Side-chain changes in a minibinder against a ToxN/AbiQ family toxin

The target is a ToxN/AbiQ family toxin from a type III toxin-antitoxin system of Peptostreptococcaceae, possibly a single domain of it: MSKSTKEIKLIFLSSEFYSDYPKRNYSEILIKHDRPYIMFKVTIDDIDFAIPFRSNIPHKNAFFTDEKNKCGIDYSKSIVIKKPIYINISEQPTIRANEFKIFKSKDYIIKNEFKKYLKEYKKAAKKQDVKRNKDFCQFSSLQYFHSDIGL

The starting design is a 92-residue minibinder: GFKDLTPKEQKALQKKNRKKLKKVLKKEIKKADKEVGFTKKQLKEFKAYALKFFNKLVDFLKEEGGESTLPEQIELVKFQTDNLLDLWPHSQ

This is the structural model for those sequences.
């Protein structure tokens, strides 16, 4: 029996990633100065995505681990890990056991919800002459990764 | 529970649990070696890599103050070791 958490890994992105994706050019990619975001690495169709864990999520495109504080895995801020050097191998996120229990039992749900988000994003990206689709793409970090996701 | 223990008893339990968790780490490294087929040099390097993050995890669990049970901590060691194997340069 395979381990249920094999599909999702916890990583930090490297300084090389943030150097190649500076905030001024990539405003929808989350970055903060005090510490990096914990990223959930998910592989879909041989494409590696990293999805940030954050608080105060202002929308529903997320897997919420704490709905009161709007904490969870924000699908709209996902990135494509184009190069192995973008994964920080010198530091590994540490999470509490109770947090691990929440996402471990839900790894299948998270992967499926992100697949749905990715599909919805692709549909919107193909019809950006419609304002709601243009807005959807503008507030998604996937706007920077069209060539990587087959657009 | 853990919070009902004296500080001396808490330290003793944490030390005992660390020994058990290290045995789990050793078993997980053995599994990784069997799966990948490390050279002696690679195995030595992976052991050092995994031990570094094991020590960080144990320090974190001490700060947690008994929030997690030993079985839950064992699952975390297994998860972290498998995660590290996937990220380690010589296993790619």
């Amino acid at each position: 029996m395979s381990k249920s958490t094999k599909e999702i890994k916890l990583i930090f992105l490297s300084s090389e990633f943030y150097s190649d994706y500076p905030k001024r050019n990539y405003s929808e990619i989350l970055i903060k100065h005090d510490r990096p975001y914990i990223m959930f690495k998910v592989t879909i169709d041989d494409i590696d995505f990293a999805i940030p864990f954050r608080s105060n999520i202002p929308h529903k495109n997320a897997f919420f681990t704490d709905e009161k504080n709007k904490c969870g895995i924000d699908y709209s801020k996902s990135i494509v890990i184009k190069k192995p050097i973008y994964i920080n191998i010198s530091e590994q996120p540490t999470i509490r056991a109770n947090e691990f229990k929440i996402f471990k039992s839900k790894d299948y749900i998270i992967k499926n919800e992100f697949k749905k988000y990715l599909k919805e994003y692709k549909k919107a990206a193909k019809k950006q002459d419609v304002k709601r689709n243009k807005d959807f793409c503008q507030f998604s970090s996937l706007q920077y990764f069209h060539s990587d996701i087959g657009l | 529970g853990f919070k009902d223990l004296t500080p001396k008893e808490q330290k003793a339990l944490q030390k005992k649990n660390r020994k058990k968790l290290k045995k789990v780490l050793k078993k997980e490294i053995k599994k990784a070696d069997k799966e990948v087929g490390f050279t002696k040099k690679q195995l030595k390097e992976f052991k050092a890599y995994a031990l570094k993050f094991f020590n960080k995890l144990v320090d974190f669990l001490k700060e947690e103050g008994g929030e997690s049970t030993l079985p839950e901590q064992i699952e975390l060691v297994k998860f972290q070791t498998d995660n590290l194997l996937d990220l380690w340069p010589h296993s790619q």

The site centers on a target loop running from Ile89 to Arg96, the helical stretch after it that carries Phe100 and Lys101, and a nearby segment around Lys9 and Leu10. The binder meets it with helices 2 and 3. All structures here are computed, and each gain or loss in binding reflects a prediction of interface quality, with nothing measured. Each mutant is built on the working design, meaning the best one so far, and compared with it.

1. F60W with E72R is likely a major setback. Binder Phe60, on helix 2, lies against target Thr94, Ile95 and Arg96, while binder Glu72, on helix 3, forms a salt bridge with target Lys101. The mutant cannot be placed reliably on the target, so its contacts are unknown. Tryptophan may be too bulky, and arginine would put a positive charge beside a lysine, but either could be responsible. Neither is kept.

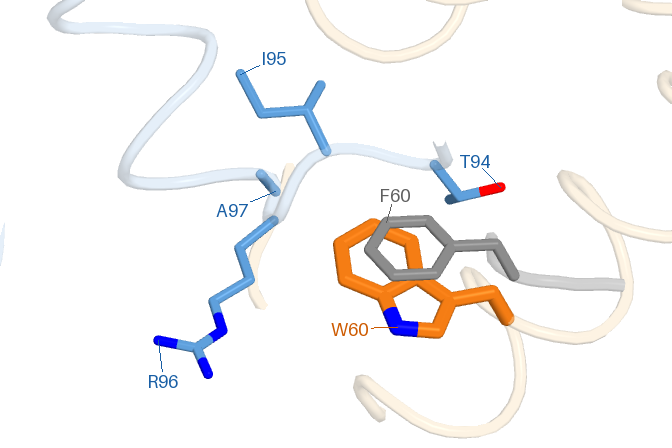
F60W near target Thr94, Ile95, Arg96 and Ala97, with the old side chain in gray, the new one in orange and target residues in blue. Only one of the repeated predictions is pictured each time, with dashes for its possible hydrogen bonds; the text follows the consensus of the predictions, so the two can differ.

2. For the E64Y and F79L mutant, predicted binding is far weaker than that of the working design. Binder Glu64 hydrogen bonds to the backbone of target Ala97, and binder Phe79 sits against target Leu10 and Phe100. No trustworthy bound arrangement emerges once both are replaced. Leucine may cover that hydrophobic patch less well, or tyrosine may fit poorly where glutamate meets the backbone. The starting design stays.

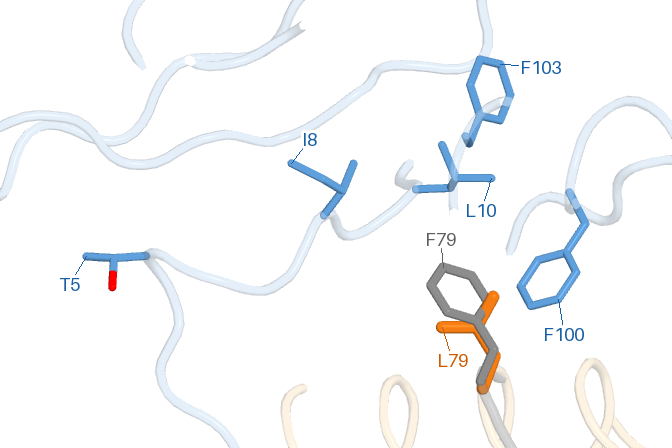
F79L among target Thr5, Ile8, Leu10, Phe100 and Phe103.

3. Assuming the binder acquires F53Q and L76H, the complex is expected to be much more stable. On helix 2, Phe53 rests on target Ser90, Glu91 and Gln92, whereas glutamine touches target Gln92 and hydrogen bonds to its backbone. On helix 3, histidine keeps leucine's contact with target Phe100 but gives up Ala97. The backbone of binder Glu67 also gains a hydrogen bond to target Lys101. A slimmer, polar residue may suit the loop, although the credit cannot be divided. Both changes enter the working design.

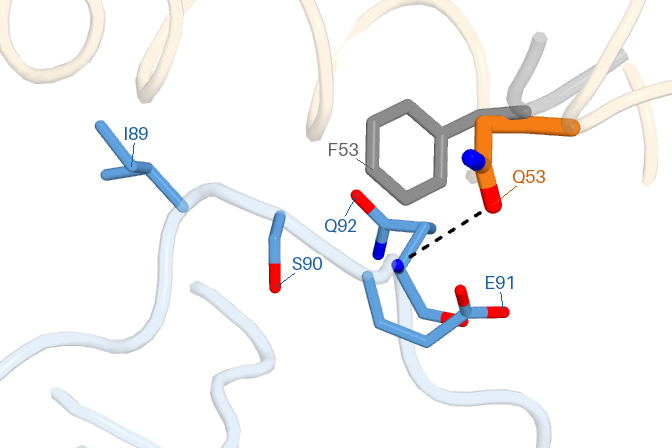
F53Q beside target Ile89, Ser90, Glu91 and Gln92.

4. Q53G is likely a large improvement. Glycine loses the hydrogen bond to target Gln92 and only grazes the loop, and binder Gln80 stops packing there. However, binder Tyr49 and Lys52 now settle against target Gln92, and binder Glu63 forms a salt bridge with target Arg96. My reading is that removing the side chain lets helix 2 seat better along the loop, which outweighs the lost bond. Gly53 is carried forward.

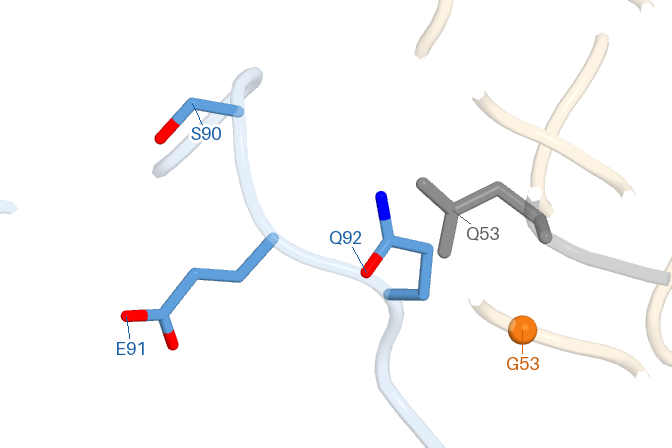
Q53G beside target Ser90, Glu91 and Gln92.

5. The D86A mutant has modelled binding on par with the working design. Binder Asp86, on helix 3, pairs with target Lys6 and leans on Lys9, while alanine keeps only the Lys9 contact. The salt bridge seems to be worth little, as is common for charge pairs that compete with water. The change is not adopted.

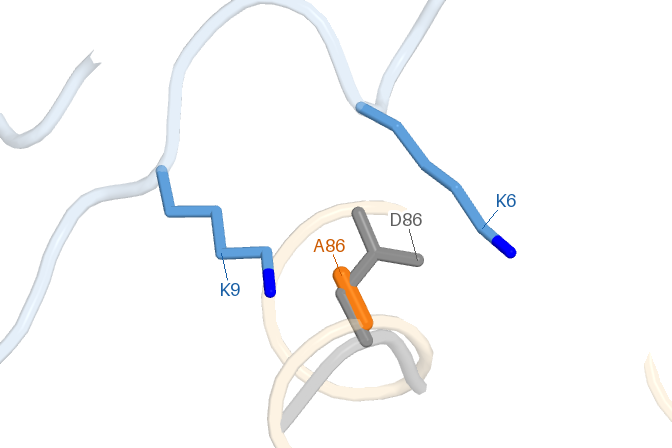
D86A with target Lys6 and Lys9.

6. With L84R, the complex is predicted to be less stable. Both leucine and arginine reach from helix 3 to target Gln92, but the surroundings shift. Binder Tyr49 loses its hydrogen bond to the target Glu91 backbone, and binder Leu87 trades target Pro93 for Ile11. A long, charged side chain may be awkward to accommodate here, even though some new contacts form. Leu84 stays.

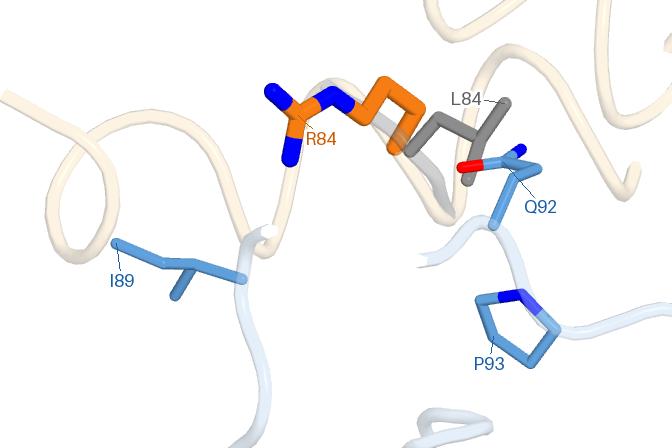
L84R near target Ile89, Gln92 and Pro93.

7. F60Y with D86S is likely a setback. Tyrosine covers target Thr94, Ile95 and Arg96 just as phenylalanine does. Binder Ser86 loses the salt bridge to target Lys6 but bonds to Lys9 through its own backbone. Meanwhile, binder Tyr49 and Lys52 come away from target Gln92. Since alanine is tolerated at binder position 86, I suspect the tyrosine hydroxyl, though this pair does not isolate it. Both changes are dropped.

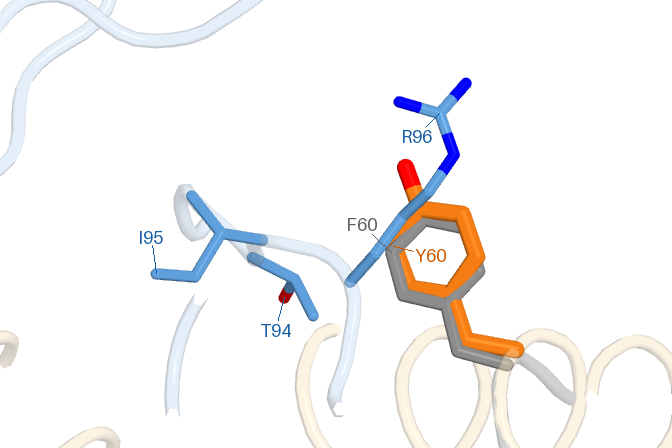
F60Y against target Thr94, Ile95 and Arg96.

8. For the mutant carrying L84S and D86A, computed binding is about level with the working design. Serine hardly reaches target Gln92, which leucine packs against. Alanine gives up the pairing with target Lys6, stays on Lys9 and adds a backbone hydrogen bond to it. Neither the hydrophobic bulk nor the negative charge appears essential at these binder positions. The working design is unchanged.

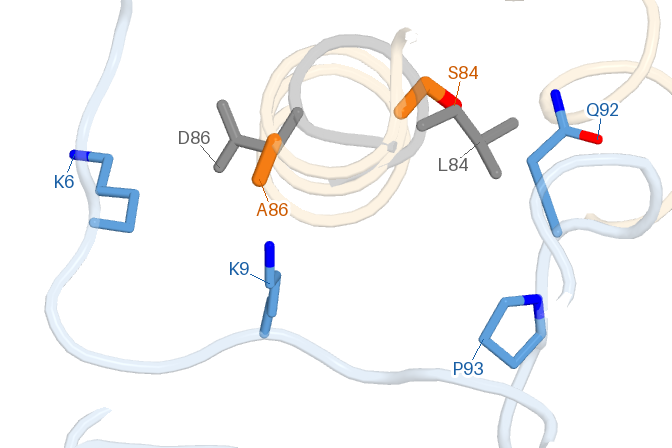
D86A and L84S with target Lys6, Lys9, Gln92 and Pro93.

9. If the binder takes on K56N and Q80L, the complex is expected to lose stability. On helix 2, asparagine packs against target Thr94, which lysine only brushes. On helix 3, leucine replaces glutamine's hydrogen bond to target Thr94 with packing, and its backbone bonds to target Gln92. Binder Tyr49 and Lys52 lose their packing on that same Gln92. Removing a polar partner for the loop may be the cost, but the two changes cannot be separated, and neither is kept.

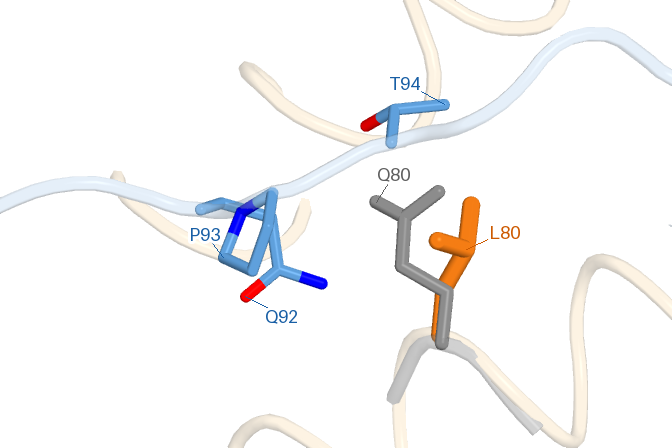
Q80L beside target Gln92, Pro93 and Thr94.

10. F60Q is likely a wash. The ring's packing across target Thr94, Ile95 and Arg96 gives way to a hydrogen bond with the Ile95 backbone. Binder Lys56 gains a salt bridge to target Glu91, while binder Glu63 loses its bridge to target Arg96. These trades seem to cancel, suggesting that the position does not need an aromatic residue. The working design keeps Phe60.

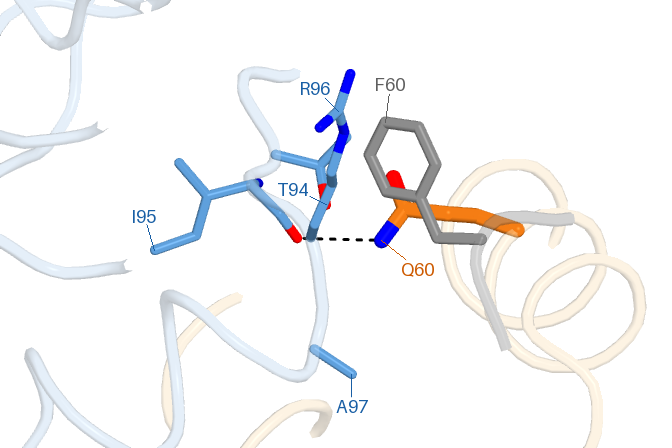
F60Q near target Thr94, Ile95, Arg96 and Ala97.

11. In the G53Y mutant, predicted binding is far weaker than in the working design. Tyrosine packs against target Gln92 and hydrogen bonds to its backbone, so locally it does more than glycine. Yet binder Tyr49 loses its contacts with target Ser90 and Glu91, and binder Lys52 leaves target Gln92. As with glutamine, a side chain here probably interferes with how the rest of helix 2 sits. Gly53 stays.

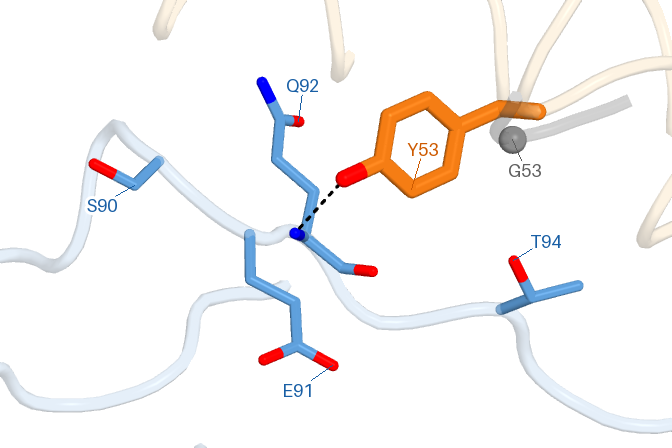
G53Y beside target Ser90, Glu91, Gln92 and Thr94.

12. Given Y49F, E64N and N83Q together, the modelled complex is much less stable. Binder Phe49 still lies on the loop but lacks tyrosine's hydrogen bond to the target Glu91 backbone. Binder Asn64 makes no lasting contact, whereas glutamate bonds to the backbones of target Ala97 and Asn98. Binder Gln83 keeps asparagine's bond to the target Leu10 backbone and adds bonds to Thr5 and Ile8, but no longer packs against Leu10. The lost helix 2 bonds are a plausible cause, though any of the changes could contribute. All are discarded.

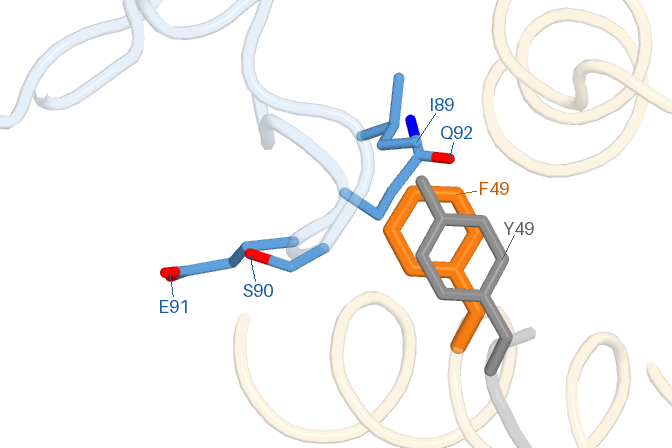
Y49F along target Ile89, Ser90, Glu91 and Gln92.

13. Combining K52E, F79Q and Q80H is likely a severe setback. In the working design, Lys52 touches target Gln92, Phe79 contacts target Leu10, Phe100 and Phe103, and Gln80 hydrogen bonds to target Thr94. The mutant has no dependable docking to inspect. Glutamine should be a poor match for that hydrophobic cluster, and mutant 2 also loses its placement with Phe79 replaced, but both cases include other changes. Nothing is carried forward.

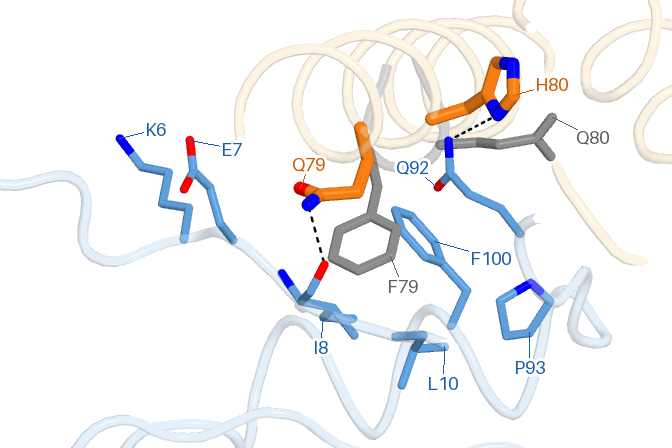
F79Q and Q80H with target residues including Leu10, Gln92, Pro93 and Phe100.

14. For the K40D, K41E and P89L mutant, expected binding matches that of the working design. Binder positions 40 and 41, on helix 2, make no consistent target contact with either charge. Binder Leu89 loses proline's contact with target Ile89, but binder Ser91 takes it over and binder His90 meets target Pro84. The end of helix 3 seems able to rearrange at little cost. The working design stands.

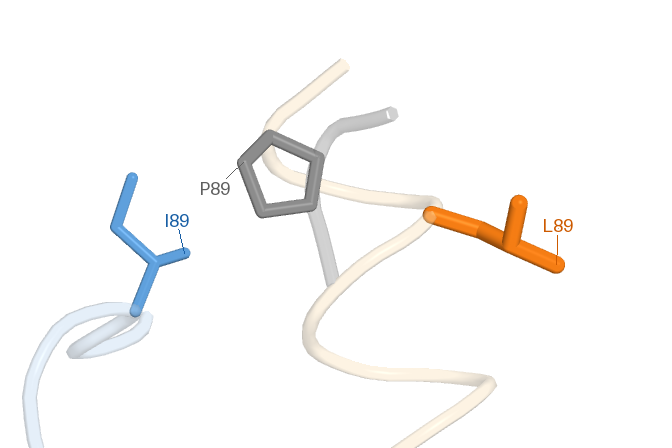
P89L near target Ile89.

15. Assuming the binder acquires K52R, the complex is predicted to be less stable. Lysine lies against target Gln92, while arginine only skims target Ser90. Binder Tyr49 also loses its hold on target Glu91 and Gln92, although new contacts form at target Thr94. The charge is unchanged, so the broader guanidinium group may simply fit less well. Lys52 is retained.

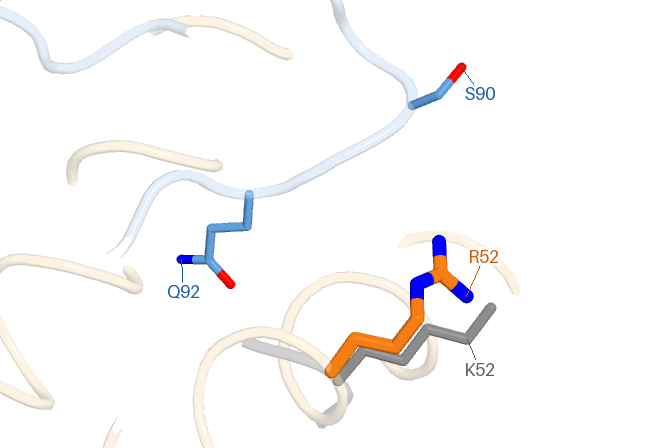
K52R with target Ser90 and Gln92.

16. F60Q, L84S and P89L together are likely an improvement. Binder Gln60 replaces ring packing with hydrogen bonds to target Thr94 and the Ile95 backbone. Binder Ser84 hydrogen bonds to target Gln92 where leucine only packs, and binder Leu89 gives up proline's target contact. Binder Lys56 also engages target Gln92 and Thr94. Each change appears earlier in a roughly neutral mutant, so the gain may come from polar contacts that work together along the loop. All three join the working design.

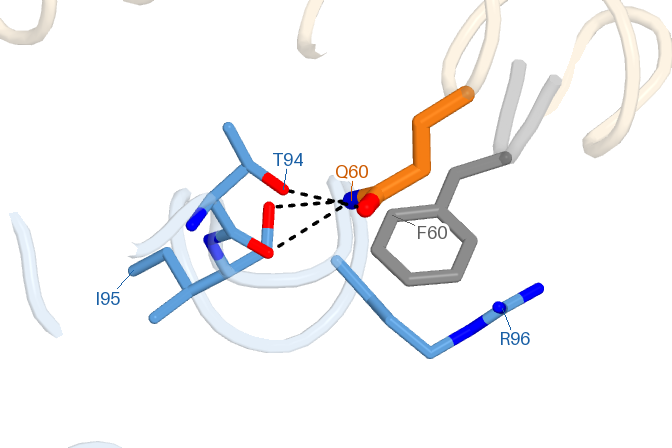
F60Q against target Thr94, Ile95 and Arg96.

17. With D86A on this new background, predicted binding is on par with the working design. Binder Asp86 now has only marginal contact with target Ser4 and Lys6, and alanine packs against target Lys6 and Ile8. The added packing brings no clear benefit, consistent with a tolerant position at the edge of the site. Asp86 stays.

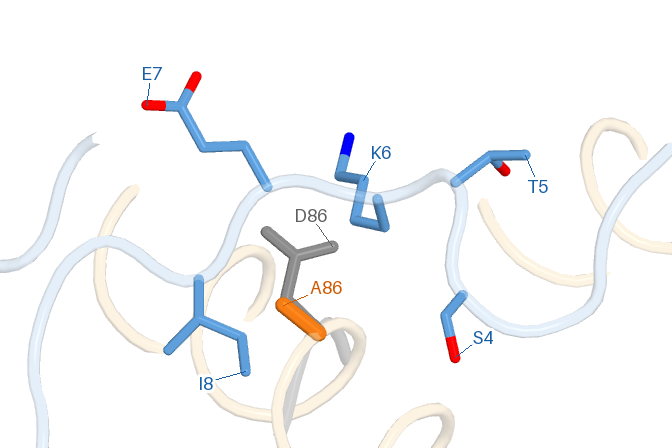
D86A beside target Ser4, Thr5, Lys6, Glu7 and Ile8.

The best design overall is mutant 16, which differs from the start by F53G, F60Q, L76H, L84S and P89L. It is predicted to bind far better than the starting design, and its interface is modelled with confidence.

Its sequence is: GFKDLTPKEQKALQKKNRKKLKKVLKKEIKKADKEVGFTKKQLKEFKAYALKGFNKLVDQLKEEGGESTLPEQIEHVKFQTDNSLDLWLHSQ

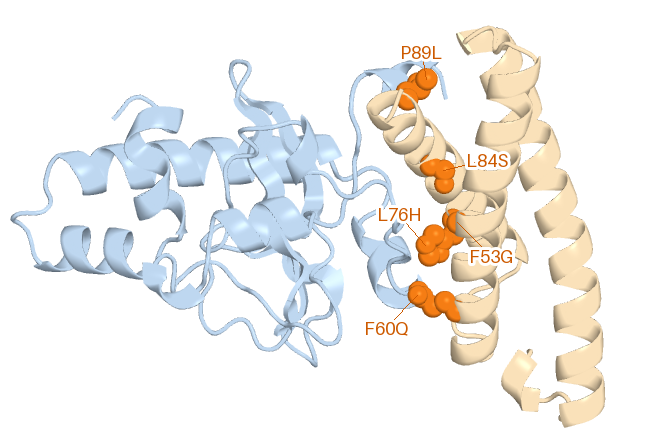
The whole final complex, with the target in pale blue, the binder in pale orange and the side chains that differ from the start as orange spheres.

For this target, the predictions favor a binder that leaves room for the Ile89 to Arg96 loop and offers it hydrogen bonds, especially to its backbone. The clearest preference is glycine at binder position 53, which far outperforms glutamine and tyrosine in direct comparisons. Around it, binder Tyr49, Lys56, Gln60, His76 and Gln80 bond to the loop's backbone, Glu64 to the backbone of target Ala97, and Ser84 to target Gln92. The advantage of binder Gln60 and Ser84 shows only in combination, alongside Leu89, and His76 is never tested alone.

Beside that polar network, the favored designs keep an aromatic residue, Phe79, on target Leu10, Phe100 and Phe103. They also keep binder Asn83 on the target Leu10 backbone, and the acidic Glu72 and Glu75 opposite target Lys101 and Lys104. Support for these is less direct, since it comes from contacts and combined changes. Binder positions 40, 41, 86 and 89 look forgiving. The predictions argue against bulk at binder position 53 and arginine at 52 or 84, and more tentatively against aromatics larger than phenylalanine at 60, replacing Phe79, or disturbing the hydrogen bonds from 49, 64 and 80.